Side-chain swaps in a nanobody against 4a-hydroxytetrahydrobiopterin dehydratase

The target was 4a-hydroxytetrahydrobiopterin dehydratase, from an enzyme family known for recycling pterin cofactors. The site comprised a helical surface, a short loop and the adjoining strands.

Target sequence: MDGLRDKKCVPCNLKELRPMTEDAAHTLMPQVSEWNLVKEDGIFKLKRTWKVKTFTKGLEFFKIVADLAESEGHHPDLHLVGWNNVTIEIWTHAVGGLTENDFILAAKIDKLNVNDLLRRKPSD

Starting nanobody, 122 residues: EVQLLESGGGEVQPGGSLRLSCAASGFTISNTAMSWYRQAPGKQREWVSVITSGGSTRYAESVKGRFTISRDNAKNTLYLQMSSLRAEDTAVYYCTSTTRSPGSTFIYKGYWGQGTLVTVKP

Backbone model:
Amino acid sequence: MDGLRDKKCVPCNLKELRPMTEDAAHTLMPQVSEWNLVKEDGIFKLKRTWKVKTFTKGLEFFKIVADLAESEGHHPDLHLVGWNNVTIEIWTHAVGGLTENDFILAAKIDKLNVNDLLRRKPSD
Amino acid sequence: EVQLLESGGGEVQPGGSLRLSCAASGFTISNTAMSWYRQAPGKQREWVSVITSGGSTRYAESVKGRFTISRDNAKNTLYLQMSSLRAEDTAVYYCTSTTRSPGSTFIYKGYWGQGTLVTVKP
């Protein structure tokens, strides 16, 4: 299992139609350690939150993420709430859970150059 | 607090053996998937091996047959037995785990140790 960020998502219609087991998901979490593995309404998802500088910077962030998602053929849920709180959730709707594509996309989002859009943490 | 502390690294000749240890605290390893990763100088971090909560093991092709992952639940410690070592195995080796975030019953995260250096002389 080599680095996720170097892999390419495969189209959902070419992948196994089963969600990952919990053990398989736990095995991959160290490669996306900035993300939380959560279970909501029986569905495992990857979730990460950022605080952006402004509402429009949040939209810029979403555009960058959208371009990546289109190029990978795999799409996350994008939430901008309270004007500057960005949450991205990644899961595979067709299987009701997680697939390797979800982890690949998470790893690639982590490598995006978006620091100029983010609010600086007080401890920085 | 979740902590992972690797030890057992050092210098070894080609063909030699080493056993790495990873002492875990803040969680019980028998309930988690644990892995070894390594990073050679100038290279990206790569996965080496995993042992699941159920005890199943898997290995990267480059180490299969030479490395053995195991754990001692009584000592809360993960091991990597390395044999037939090659110069290409020179790297910092990291222990990882996925376990519940402190203070949460619903959130799991991946955690990393500080690493231990293995040097196989050319």

In the starting model, the nanobody's framework residues Y37 and W112 rested on target P30, and S53 in its CDR2 loop hydrogen-bonded to target D23 on the same helical stretch. Its CDR3 loop reached from there to the strand at target N36 and L37.

All structures and binding outcomes came from predictions of the interface, and none was measured. Each mutant was made from the best design so far, called the reference, and compared with it. Residues belong to the binder unless marked as the target's.

With S35->G + F106->V, predicted affinity fell sharply. S35 in CDR1 had made no lasting contact, and F106 in CDR3 had only brushed target L37, V38 and K39. The mutant could not be placed reliably on the target. Such sparse contacts did not explain the loss, although glycine may have loosened the nanobody's own fold.

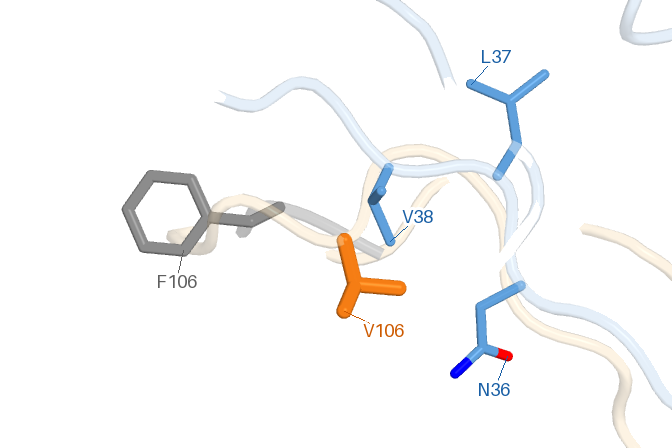
F106->V beside target N36, L37 and V38, with the old side chain gray, the new one orange and target residues blue. These views use one predicted model apiece and draw its polar contacts as dashes; the discussion ignores those that don't recur across predictions.

The mutant S35->H + T98->H was predicted to bind far more weakly than the reference. T98 in CDR3 had nestled against target H26 and M29 and hydrogen-bonded to the backbone of the former. No dependable complex emerged, perhaps because a histidine ring was too large for one or both positions.

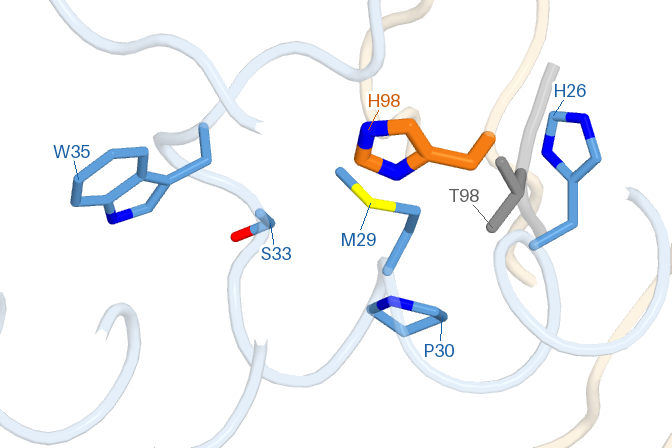
T98->H with target H26, M29 and P30.

Set against the reference, T52->Y + F106->N showed superior computed binding. In CDR2, Y52 lay against target D23 and T27, which threonine had only grazed. N106 paired backbone to backbone with target K39 and also hydrogen-bonded to that backbone through its side chain, a role well suited to an amide at a strand edge. T32 gained a hydrogen bond to target H26, while A33, Y37 and V50 lost some packing. Either swap could have supplied the gain, and both entered the reference.

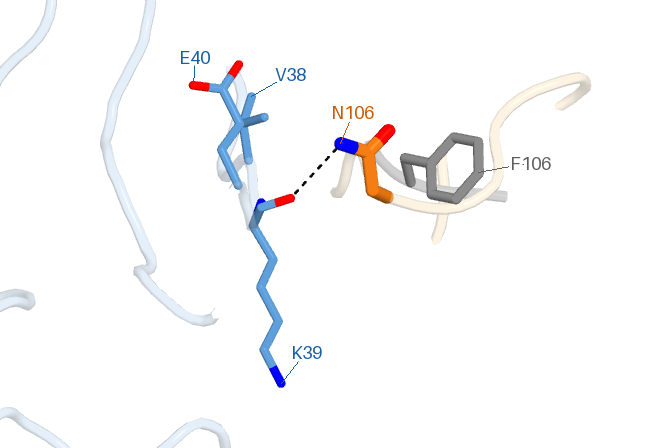
F106->N with target V38, K39 and E40.

After T96->L + K109->I, modelled affinity dropped steeply. Within CDR3, T96 had leaned on target P30, and K109 had hydrogen-bonded to target N36. The mutant had no trustworthy placement. Leucine may have crowded the proline, and the side chain of isoleucine had no means of replacing the hydrogen bond.

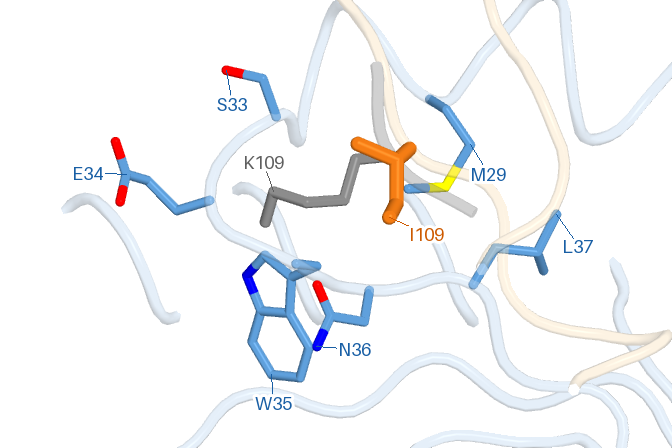
K109->I, laid onto the earlier design's pose, near target S33, E34 and N36.

The binder carrying V50->L + S53->P was expected to bind much less tightly than the reference. L50 in CDR2 made fuller contact with target T27, but P53 lost both the side-chain and backbone hydrogen bonds to target D23, and T32 lost its bond to target H26. Proline has neither a hydroxyl nor a backbone NH to offer a carboxylate, which probably contributed.

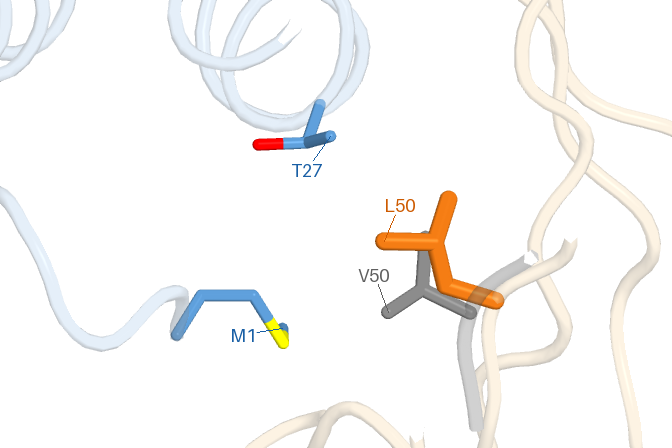
V50->L with target M1 and T27.

Compared with the reference, Y52->T + S53->P was inferior in predicted binding. T52 still met target D23 but no longer covered target T27, and proline again gave up the hydrogen bonds at 53. T32 also lost its bond. Added packing of Y37 against target P30 and Q31 evidently did not compensate.

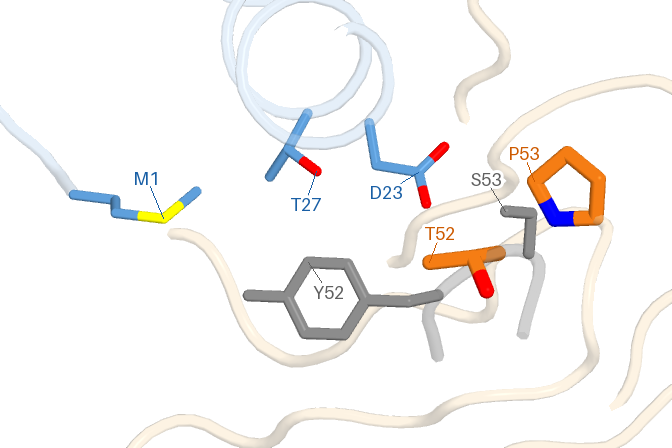
Y52->T + S53->P with target M1, D23 and T27.

With Y52->N + N106->M, computed affinity fell a long way. The swaps removed the ring lying on target D23 and T27 and the amide bonded to target K39. Weakening the helix and strand contacts together was a plausible cause, but the modelled complex was too uncertain to confirm it.

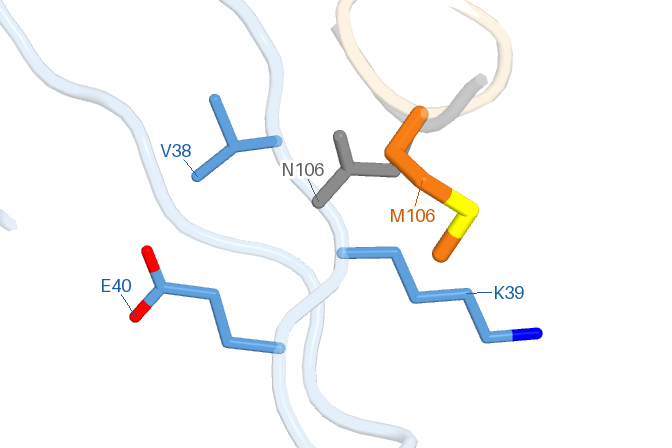
N106->M with target V38, K39 and E40.

The mutant S53->H + Y108->K bound far more weakly than the reference in the prediction. S53 had bonded to target D23, while Y108 in CDR3 had sat among target H26, L37 and F44 and paired with the leucine's backbone. No clear binding mode remained. Charged, flexible lysine was probably a poor substitute for a ring in that largely nonpolar setting, though histidine may have shared the blame.

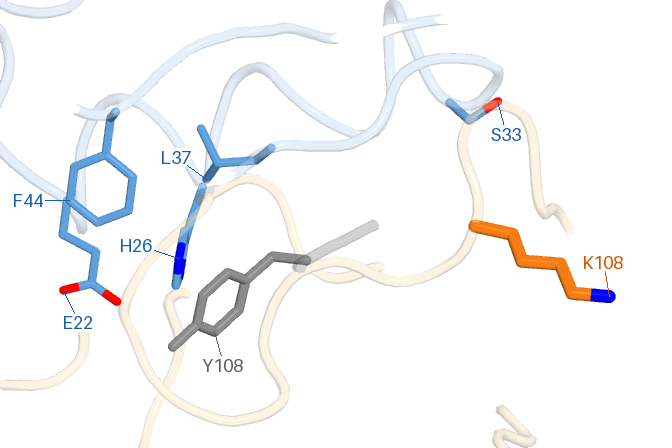
Y108->K, laid onto the earlier design's pose, near target H26, L37 and F44.

Against the reference, Y52->F + S53->G proved greatly inferior in modelled binding. F52 preserved the packing on target D23 and T27, but G53 held no stable contact, and T32 lost its bond to target H26. Since the ring stayed engaged, the missing serine was the likelier cause.

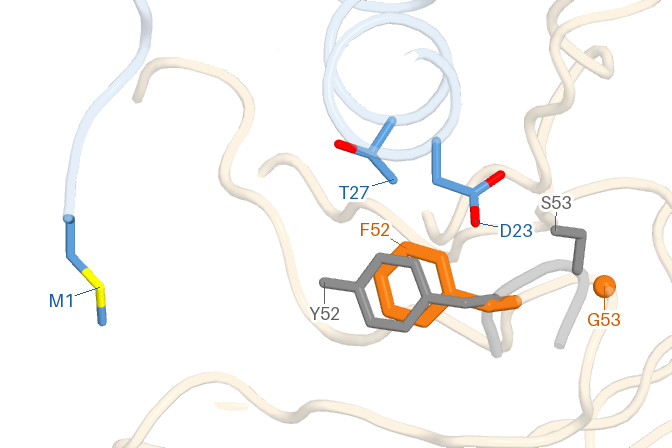
Y52->F + S53->G with target M1, D23 and T27.

With T32->N + N106->Y, expected affinity declined severely. N32 in CDR1 did not keep the hydrogen bond to target H26, and Y106 merely skimmed the strand where asparagine had bonded to target K39. S53 also lost a bond to target D23, although Y37 gained contact with target Q31. Polar contacts had thus suffered on both helix and strand.

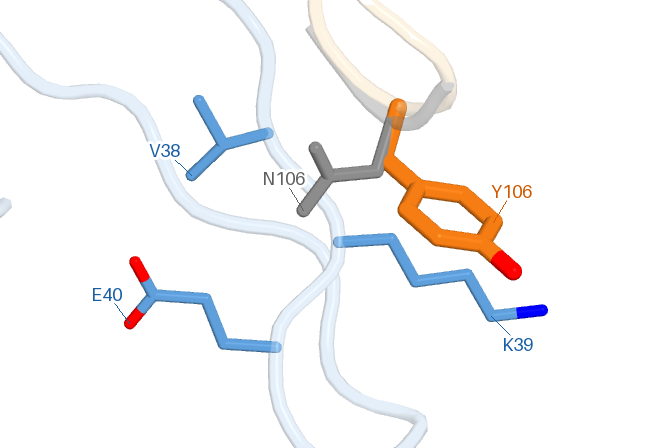
N106->Y with target V38, K39 and E40.

The binder with N106->F + G110->R was computed to bind far less strongly than the reference. N106 had bonded to target K39, and G110 in CDR3 had lain just within reach of target M29, P30 and S33. The mutant's position could not be established. Besides the loss of the amide, there may have been too little room for arginine.

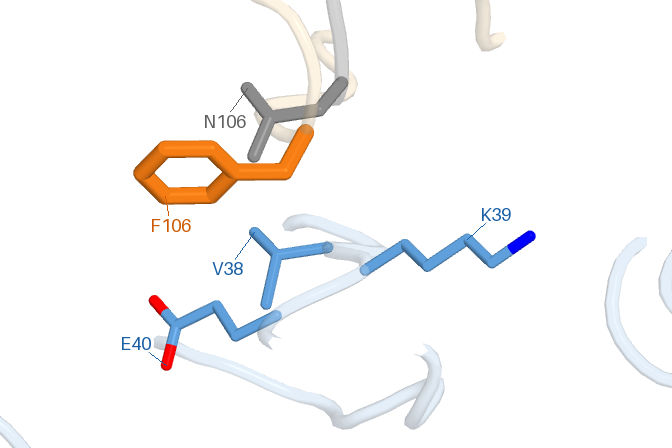
N106->F with target V38, K39 and E40.

Set beside the reference, S101->I + I107->T was superior in predicted binding. Position 101 in CDR3 made no persistent contact before or after. T107 stayed against target N36 but gave up target V38, and K109 gained a hydrogen bond to the backbone of target E34. A smaller, more polar residue at 107 may have let the loop settle, though the contacts explained the gain only in part. Both swaps were carried forward.

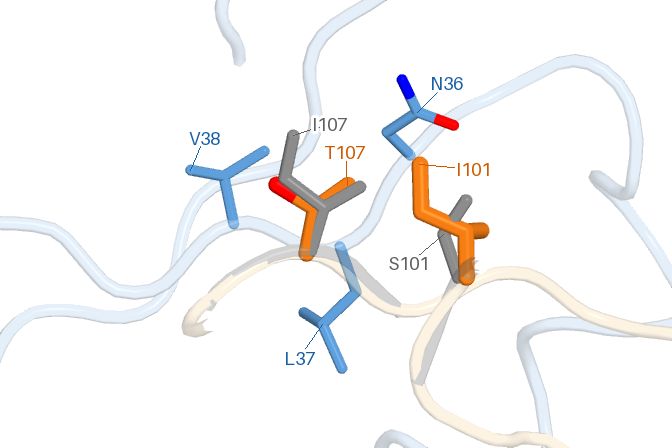
S101->I + I107->T with target N36, L37 and V38.

With S56->V + N106->F, modelled affinity fell. Neither residue at 56 in CDR2 engaged the target steadily. F106 kept the backbone pairing with target K39 and lay against that residue, but the amide's hydrogen bond was gone. Y108 gained a bond to target E22, which apparently did not make up the difference.

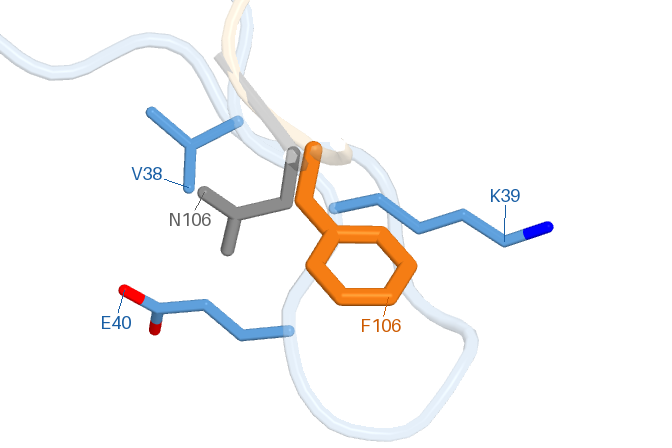
N106->F beside target V38, K39 and E40.

The mutant Y108->H + K109->N was predicted to bind much more weakly than the reference. Y108 had spanned target H26, L37 and F44, and K109 had bonded to target N36 and the backbones of target S33 and E34. The model gave no credible arrangement. The smaller ring may have filled its space poorly, and asparagine probably lacked lysine's reach.

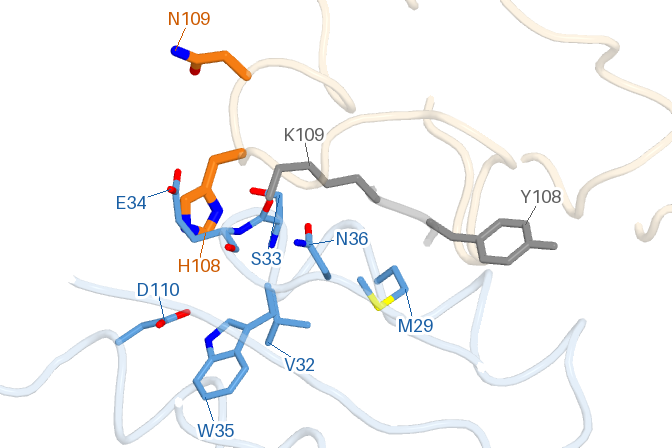
Y108->H + K109->N, laid onto the earlier design's pose, near target M29, S33, E34 and N36.

Compared with the reference, Y52->N + Y111->I was about equal in computed binding. N52 retained contact with target D23 but not target T27, and position 111 in CDR3 had no regular partner in either form. The ring at 52 therefore looked dispensable, but the reference stayed as it was.

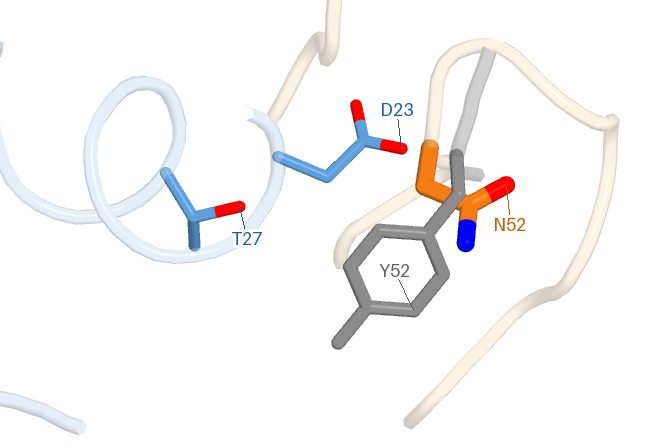
Y52->N with target D23 and T27.

With T98->Q + N106->G, predicted affinity dropped heavily. The swaps removed the threonine fitted against target H26 and M29 and the amide at target K39, leaving no reliable complex to inspect. Glutamine may have been too long, and glycine may have made the strand pairing too flexible.

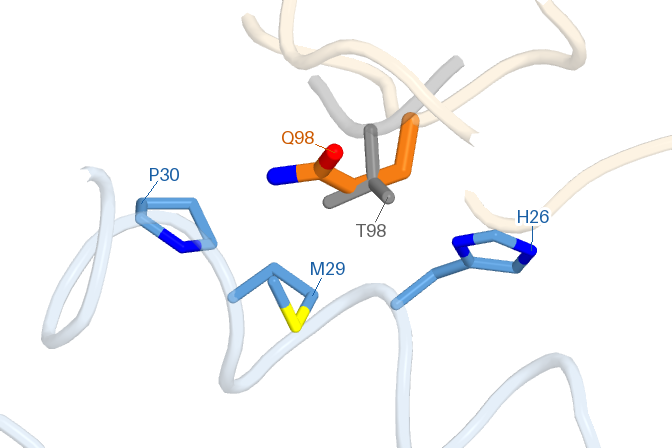
T98->Q with target H26, M29 and P30.

The binder bearing Y52->T + Y108->W was expected to bind more strongly than the reference. W108 kept the backbone pairing and the packing on target H26, L37 and F44, and its larger ring also reached target K39. T52 only grazed target D23. A33 and Y37 gained packing on the helix, while T32 and K109 lost their bonds to target H26 and N36, respectively. The broader ring was the likelier source of the gain, although it was not tested alone. This mutant became the reference.

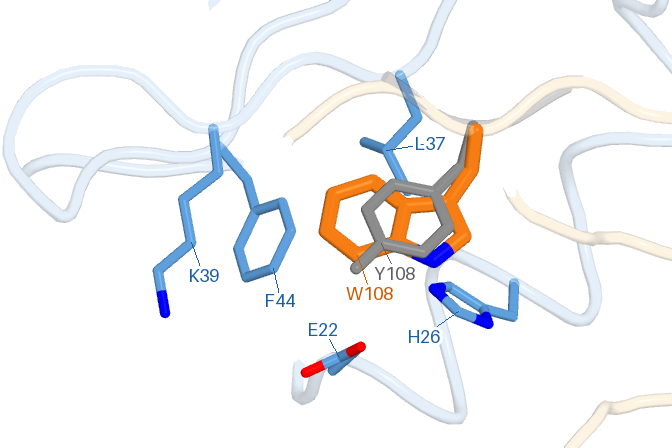
Y108->W with target H26, L37, K39 and F44.

Set against that reference, G54->N + K109->L was far inferior in modelled binding. G54 in CDR2 had lightly touched target D23, and K109 had bonded to the backbone of target S33. The mutant found no convincing placement. Leucine's side chain could not donate that bond, and replacing glycine may have strained the loop beside S53.

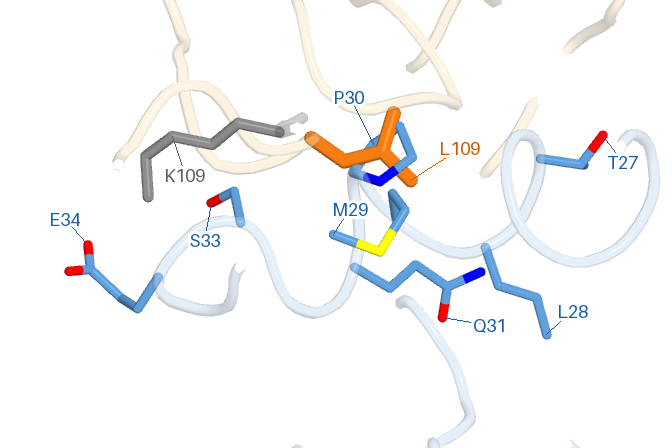
K109->L, laid onto the earlier design's pose, near target M29, P30, S33 and E34.

The best design overall differed from the start by S101->I + F106->N + I107->T + Y108->W, position 52 having returned to threonine. It was predicted to bind far better than the start, through a confidently modelled interface.

Final sequence: EVQLLESGGGEVQPGGSLRLSCAASGFTISNTAMSWYRQAPGKQREWVSVITSGGSTRYAESVKGRFTISRDNAKNTLYLQMSSLRAEDTAVYYCTSTTRIPGSTNTWKGYWGQGTLVTVKP

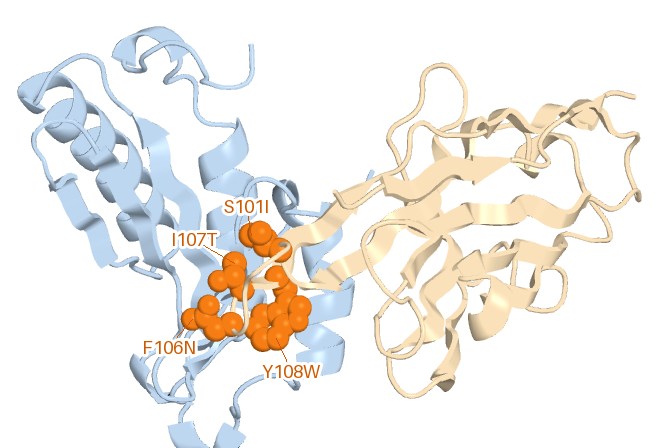
The final complex, with the target pale blue, the binder pale orange and side chains that differ from the start as orange spheres.

The predictions favored a binder whose CDR3 joined the target's helix to its strand. Positions 106 and 108 paired with the backbones of target K39 and L37. Asparagine suited 106, where it added a hydrogen bond, and a large aromatic residue suited 108, with tryptophan covering target H26, L37, K39 and F44. Between them, threonine at 107 sufficed against target N36, while lysine at 109 reached the backbone of target S33.

Along the helix, the favored designs kept serine at 53 for target D23, compact threonines at 96 and 98 for target H26, M29 and P30, and the framework rings Y37 and W112 around target P30. Position 52 was more tolerant. The predictions disfavored proline or glycine at 53, bulkier residues at 96, 98 or 110, and loss of the amide at 106, the large ring at 108 or the lysine at 109. Because every mutant carried two swaps, each of these preferences remained an inference.